A helical surface that mixes apolar side chains with acidic and basic ones poses a double problem: a binder must cover the former without leaving the latter buried and unpaired. Here that surface belonged to a phasin domain-containing protein from Alphaproteobacteria, and the binder was a nanobody. Every structure and effect reported below came from computer prediction, not measurement.

Target sequence: MIDDIENMPNGDVAVQRNLRRSFSGLRDILTRLPEDRMMEAELVAEQSKAFLETASQSRVNQTMIRSASAGLRQAAERLDDVAPRVLELCRQITDQVE

Starting nanobody: QVQLQESGGGLVQAGGSLRLSCAVSGSVFSIYTMDWYRQAPGKQRELVASLPGYGNPKYADSVKGRFTITRDNAKNTVYLQMNSLKPEDTAVYYCHAKPDELFGSPGDPDYWGQGTQVTVSS

Predicted starting complex, target first:
Amino acid sequence: MIDDIENMPNGDVAVQRNLRRSFSGLRDILTRLPEDRMMEAELVAEQSKAFLETASQSRVNQTMIRSASAGLRQAAERLDDVAPRVLELCRQITDQVE
Amino acid sequence: QVQLQESGGGLVQAGGSLRLSCAVSGSVFSIYTMDWYRQAPGKQRELVASLPGYGNPKYADSVKGRFTITRDNAKNTVYLQMNSLKPEDTAVYYCHAKPDELFGSPGDPDYWGQGTQVTVSS
Repeated sequence: MIDDIENMPNGDVAVQRNLRRSFSGLRDILTRLPEDRMMEAELVAEQSKAFLETASQSRVNQTMIRSASAGLRQAAERLDDVAPRVLELCRQITDQVE
Repeated sequence: QVQLQESGGGLVQAGGSLRLSCAVSGSVFSIYTMDWYRQAPGKQRELVASLPGYGNPKYADSVKGRFTITRDNAKNTVYLQMNSLKPEDTAVYYCHAKPDELFGSPGDPDYWGQGTQVTVSS
């Protein structure tokens, strides 16, 4: 995952640092959610991986990035009732790349 | 809070195969790096295979091409498929979890299973 951040088409040092900070914050929240929200937390984690894999491709275009961004944000919205910070962090993540 | 339970060990003849399983409970499975370690009698515990929550698996040179680590997120389970087993693969195999490098922070705990014995006879 960290190697994927370094390989992103628009990845400079500041972008990489901001992404790592945002993912660390995301982990802190997701791991503290109640057990009955673990499926939603897993979806956010899986969509985070899909986003990074997409954004790190050498032939990525804006349609692909917007689609992966939408998937991650939609997963995050499912947790707005108990953890609205998740969506805030996911927006920060996707804004760094879009 | 993360609990790990290994299964699938046993006695097998050289050239045979085993599949180890590690059931994981108590946390968001997808953010952990899942590892298999092994420890032969009188030796230090060594990393065998590592599967980050996101990214490609890594293997010790001694097992490349013979062992495969996979995960099933729907079952919260990690597997080690061991093919072409050799007597030198005899060891206690341990499942291990830690937050992966992207999601981890200093001082985060890691978690160990109790181990499962694999014995490969010649």

Residues are numbered sequentially along each chain, not by an antibody scheme. All mutations were in the binder, and each step was built on and compared with the running best, initially the starting design.

## Step 1: G26N + I31Y

Both mutations lay in CDR1. The starting design could not be placed reliably on the target, so Gly26 and Ile31 had no known partners. The variant was a poorer predicted binder and was dropped. Its placement was also uncertain, leaving no contacts to explain the result.

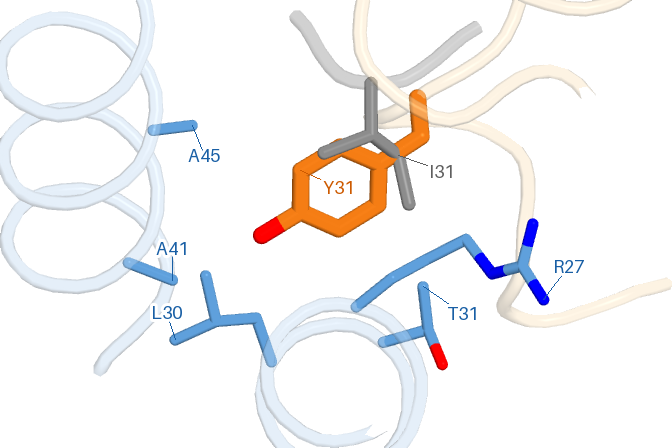
I31Y near target Arg27, Leu30 and Thr31, with the old side chain gray, the new one orange and target residues blue. The close-ups each come from a single predicted structure, whose polar contacts are dashed; the text goes by what most predictions agree on, which may be fewer bonds.

## Step 2: G55R + L102M

Gly55 in CDR2 and Leu102 in CDR3 likewise had no assignable contacts. The calculation favored this pair, which became the running best. In the now credible complex, Arg55 formed a salt bridge with target Asp4, while Met102 packed against target Phe23, Ser48, Lys49 and Leu52. A charge pair and a flexible apolar chain may both have helped to seat the binder.

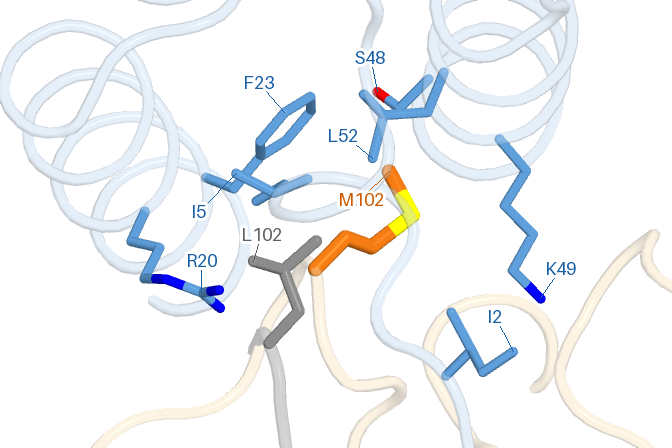
L102M among target Phe23, Ser48, Lys49 and Leu52.

## Step 3: V28K + G53A

Val28 in CDR1 nestled among target Leu30, Thr31, Met38, Ala41 and Glu42, while Gly53 in CDR2 grazed target Lys49. The variant was strongly disfavored and was discarded. No dependable complex emerged. A long, charged lysine would plausibly suit the largely apolar site poorly, although the alanine's share could not be separated.

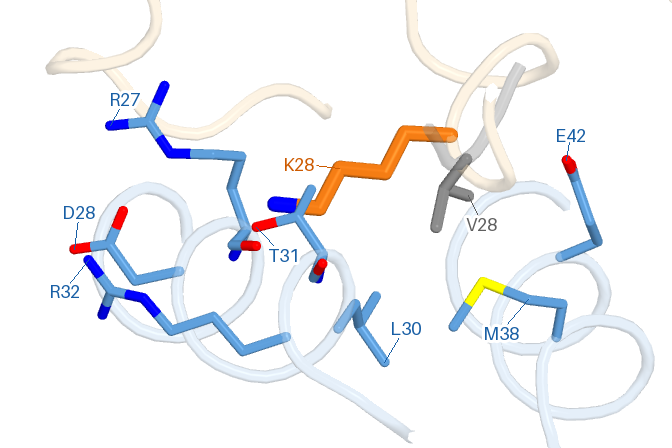
V28K overlaid on the earlier design's pose, near target Leu30, Thr31, Met38 and Glu42.

## Step 4: P99I

Pro99 in CDR3 made only glancing contact with target Arg27. Isoleucine was expected to help and was carried forward. It packed against that arginine, whose hydrocarbon stem offers an apolar surface. This probably outweighed the loss of a backbone hydrogen bond from binder Phe103 to the same residue.

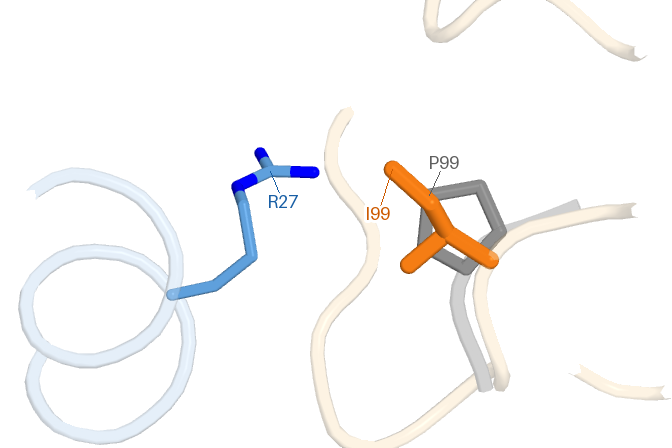
P99I beside target Arg27.

## Step 5: V28T

This mutation replaced one methyl group of Val28, in its site between target Leu30 and Met38, with a hydroxyl. The result was a much poorer predicted binder and was rejected. Thr28 hydrogen-bonded to the backbone of target Leu30, but the valine's packing was gone. Despite some new contacts elsewhere, binder Ser30 lost its hydrogen bond to target Lys49, and binder Tyr54 left target Asp4 and Glu53. Since threonine and valine are similar in shape, polarity was the likely cause.

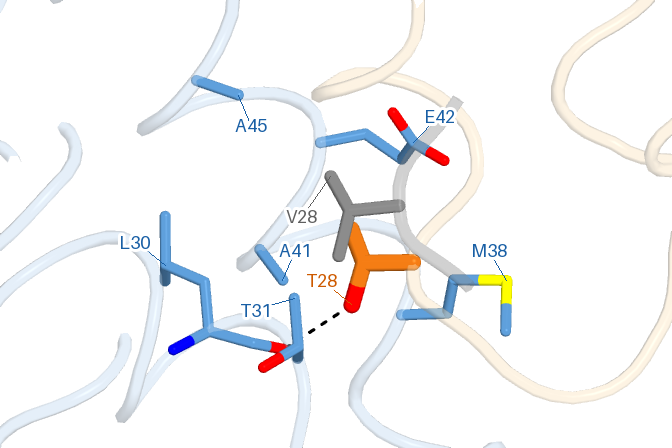
V28T among target Leu30, Thr31, Met38, Ala41 and Glu42.

## Step 6: V28S

The same valine, packed against target Leu30, Met38 and their neighbors, was changed to serine. This was expected to hurt severely, and valine stayed. The variant could not be positioned with confidence. Smaller and more polar, serine presumably left the apolar patch poorly covered.

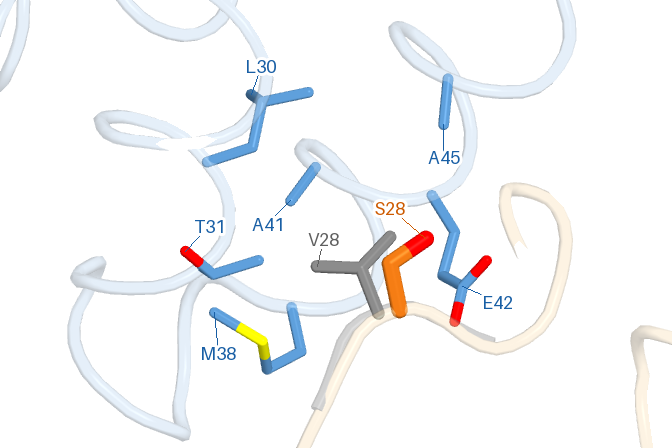
V28S superimposed on the earlier design's pose, near target Leu30, Met38 and Ala41.

## Step 7: F103Q + D108W

In CDR3, Phe103 lay against target Phe23, Arg27, Ser48 and Lys49, and Asp108 formed a salt bridge with target Arg27. The calculation heavily disfavored the pair, which was set aside. No reliable binding geometry remained. Losing either the aromatic packing or the charge pair could have been responsible.

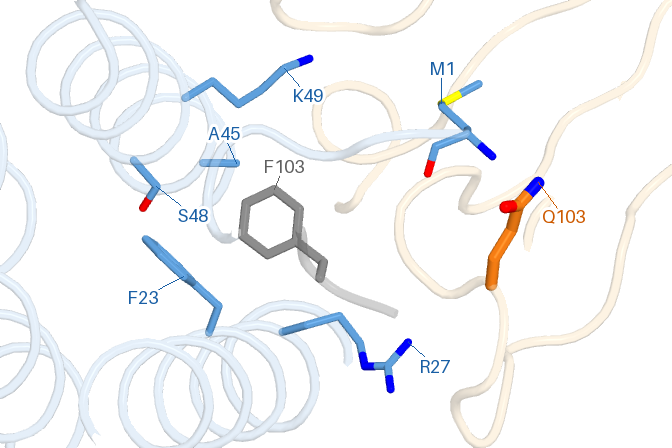
F103Q overlaid on the earlier design's pose, near target Phe23, Arg27, Ser48 and Lys49.

## Step 8: F29P

Phe29 in CDR1 hydrogen-bonded through its backbone to target Glu42. Proline gave a poorer predicted binder and was not kept. It packed on Glu42 without that bond, while binder Val28 lost target Thr31 and binder Phe103 gained target Ala45. Proline has no amide hydrogen to donate, which probably accounted for the penalty.

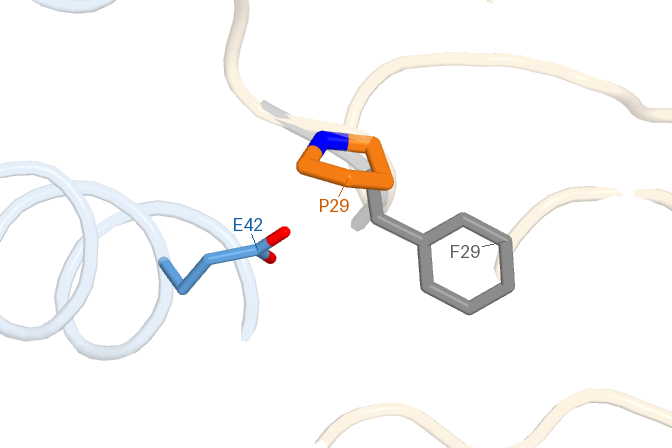
F29P beside target Glu42.

## Step 9: I31L + K58N

Ile31 in CDR1 packed on target Arg27, whereas Lys58 in CDR2 had no persistent partner. The variant was favored and became the running best. Leu31 kept the arginine contact and also reached target Ala45, although binder Val28 lost touch with target Thr31. Asn58 stayed clear of the target. Leucine's different branching may have fitted better, but it was not tested alone.

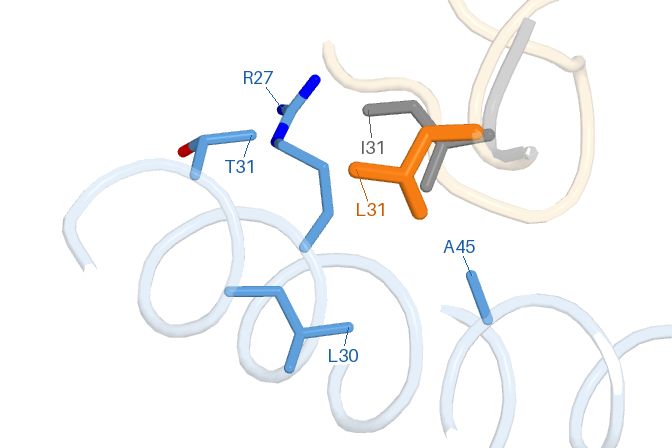
I31L near target Arg27, Leu30, Thr31 and Ala45.

## Step 10: M34V + G53E

Met34 in CDR1 made no lasting target contact, and Gly53 only brushed target Lys49. Together the mutations produced a better predicted binder, and both were retained. Binder Glu53 packed along Lys49 and formed a salt bridge with it, while Val34 remained out of contact. The charge pair plausibly repaid a lost hydrogen bond between binder Asn73 and target Glu46, though an indirect effect of Val34 could not be excluded.

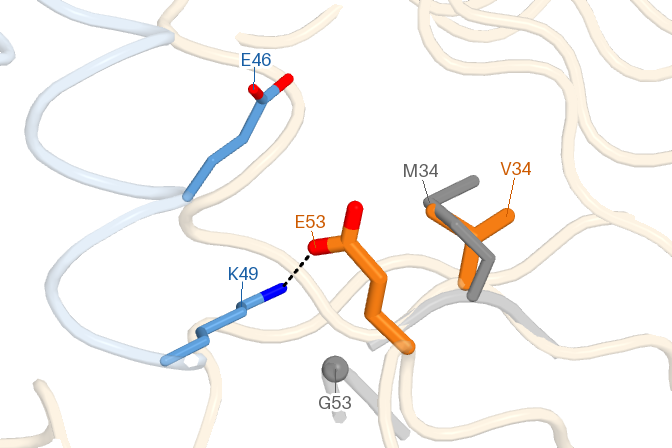
G53E and M34V, with target Glu46 and Lys49.

## Step 11: Y54D + F103L

Tyr54 in CDR2 rested on target Lys49 and Glu53, and Phe103 on target Phe23, Arg27, Ser48 and Lys49. The pair was expected to hurt greatly and was rejected. Asp54 sat near the like charge of target Glu53. Leu103 made a backbone hydrogen bond to Arg27 but packed only on Phe23 and Lys49. Amid other shifts, binder Arg55 lost its salt bridge. Repulsion and reduced packing may both have contributed.

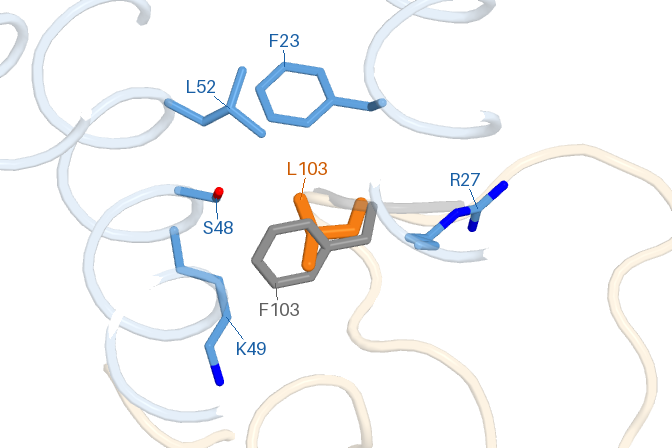
F103L near target Phe23, Arg27, Ser48 and Lys49, with the old binder overlaid on the new pose.

## Step 12: I99P + M102L

These mutations restored two starting residues, replacing Ile99 on target Arg27 and Met102 on target Phe23, Ser48, Lys49 and Leu52. The reversion was a far poorer predicted binder and was abandoned. Pro99 scarcely reached Arg27, consistent with step 4. Leu102 kept Phe23 and Leu52 but exchanged Ser48 and Lys49 for target Met1 and Ile5, suggesting that unbranched methionine sat better against the helix.

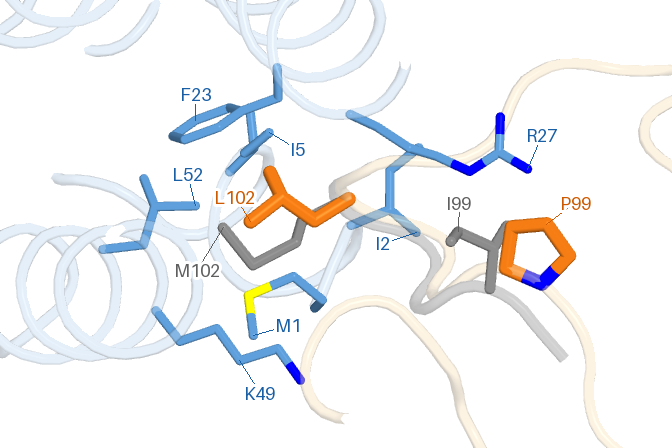
M102L and I99P, with target Met1, Ile5, Phe23, Arg27, Lys49 and Leu52.

## Step 13: G104R + D108R

Gly104 in CDR3 lightly touched target Ser24 and Arg27, and Asp108 paired with that arginine. The two substitutions were strongly disfavored and were dropped. Arg104 made a backbone hydrogen bond to Arg27 but approached the like charge of target Arg20. Arg108 found no steady partner, and binder Ser105 lost its hydrogen bond to Ser24. Added positive charge probably clashed with this basic stretch of the target.

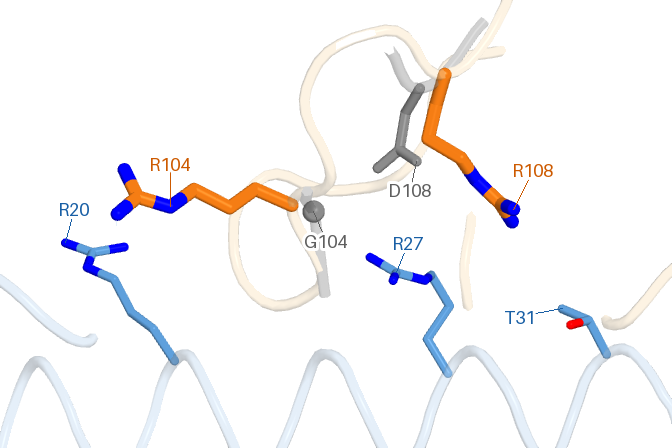
G104R and D108R, with target Arg20, Arg27 and Thr31.

## Step 14: V28T + R55D

Val28 packed on target Leu30, Met38, Ala41 and Glu42, while Arg55 touched target Met1 and paired with target Asp4. The calculation disfavored the variant by a wide margin, so the running best stood. No trustworthy complex was obtained. Threonine alone had been costly in step 5, so the charge reversal, though ill suited to Asp4, could not be blamed separately.

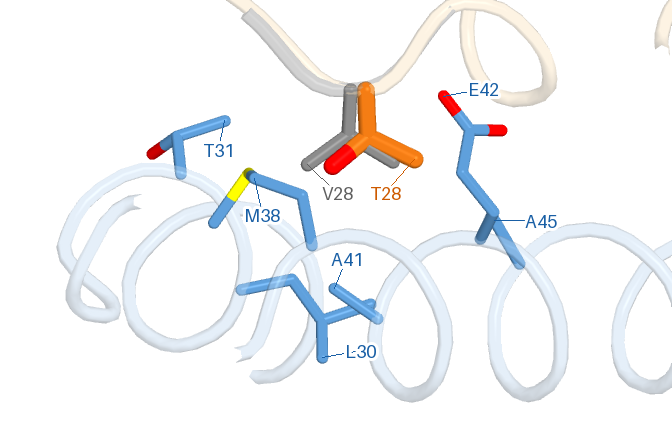
V28T superimposed on the earlier design's pose, near target Leu30, Met38, Ala41 and Glu42.

## Step 15: S30Y + F103W

Ser30 in CDR1 hydrogen-bonded to target Glu42 and Lys49 and packed on target Ala45. Phe103 occupied its site beside target Phe23 and Arg27. Enlarging both was expected to hurt substantially, and neither mutation was kept. Tyr30 retained the backbone bonds and added a hydrogen bond to target Glu46, while Trp103 gained target Leu26 and Ala45 but left Lys49. Binder Val28, Leu31 and Ser105 lost contact with target Met38, Ala45 and Ser24, respectively, suggesting that the added bulk displaced its neighbors.

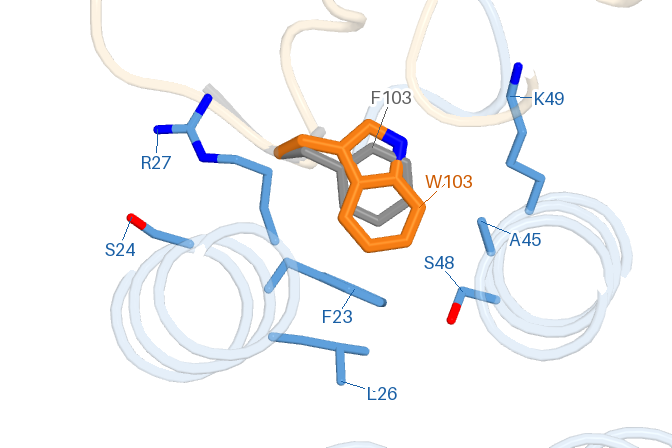
F103W among target Phe23, Leu26, Arg27, Ala45 and Ser48.

## Step 16: Y54V + D100R

Tyr54 packed on target Lys49 and Glu53, and Asp100 in CDR3 skimmed that lysine. The calculation was essentially indifferent, and the running best was retained. Val54 packed on target Ile2 and Glu53, while Arg100 lay against Lys49 despite their like charges. Binder Ser30 lost its bond to Lys49 and binder Arg55 its salt bridge, but framework Arg71 no longer sat close to the lysine's positive charge. Gains and losses may have cancelled.

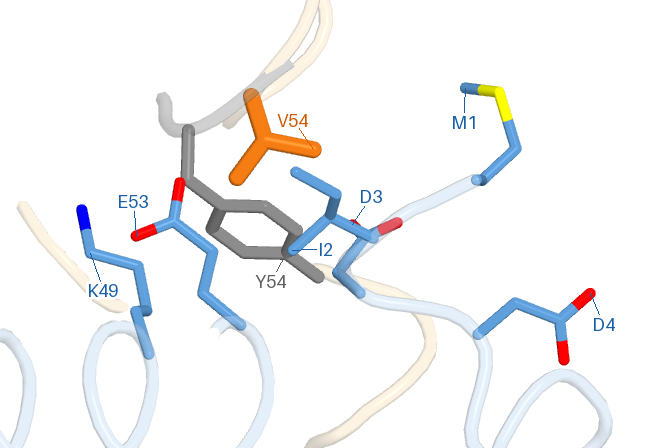
Y54V near target Ile2, Asp4, Lys49 and Glu53.

## What the target asks of a binder

The best design came from step 10 and carried I31L + M34V + G53E + G55R + K58N + P99I + L102M. It was a far better predicted binder than the start, with a confidently modelled interface.

Final nanobody: QVQLQESGGGLVQAGGSLRLSCAVSGSVFSLYTVDWYRQAPGKQRELVASLPEYRNPNYADSVKGRFTITRDNAKNTVYLQMNSLKPEDTAVYYCHAKIDEMFGSPGDPDYWGQGTQVTVSS

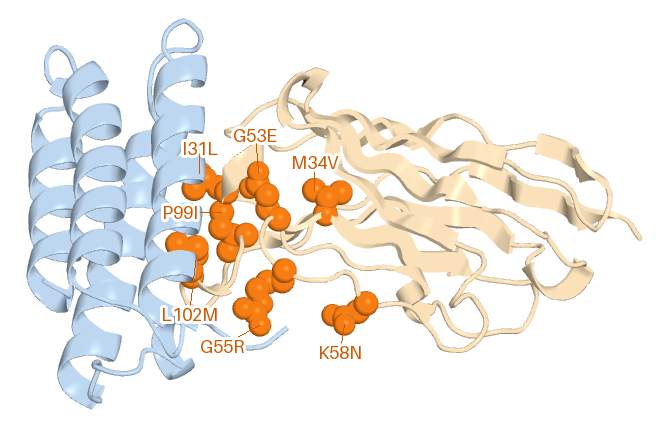
The final complex, with the target pale blue, the binder pale orange and side chains that differ from the start as orange spheres.

The predictions favored apolar side chains of the right size at two sites. Binder position 28 needed valine against target Leu30, Met38 and Ala41, and even threonine was heavily penalized. Binder Met102 and Phe103 covered the surface around target Phe23, Ser48 and Lys49. Every variant replacing Phe103 fared much worse, although each carried a second mutation.

Target Arg27 was best served by packing from binder Ile99 and Leu31 and a salt bridge from binder Asp108. The favored designs also paired binder Glu53 with target Lys49 and binder Arg55 with target Asp4, though neither pair was tested alone. Binder Phe29 and Ser30 supplied backbone hydrogen bonds to target Glu42.

The calculations argued against polar residues at binder position 28 and proline at 29 or 99. Less directly, they disfavored extra bulk at 30 and 103, positive charge facing target Arg20 and Arg27, and negative charge beside target Glu53.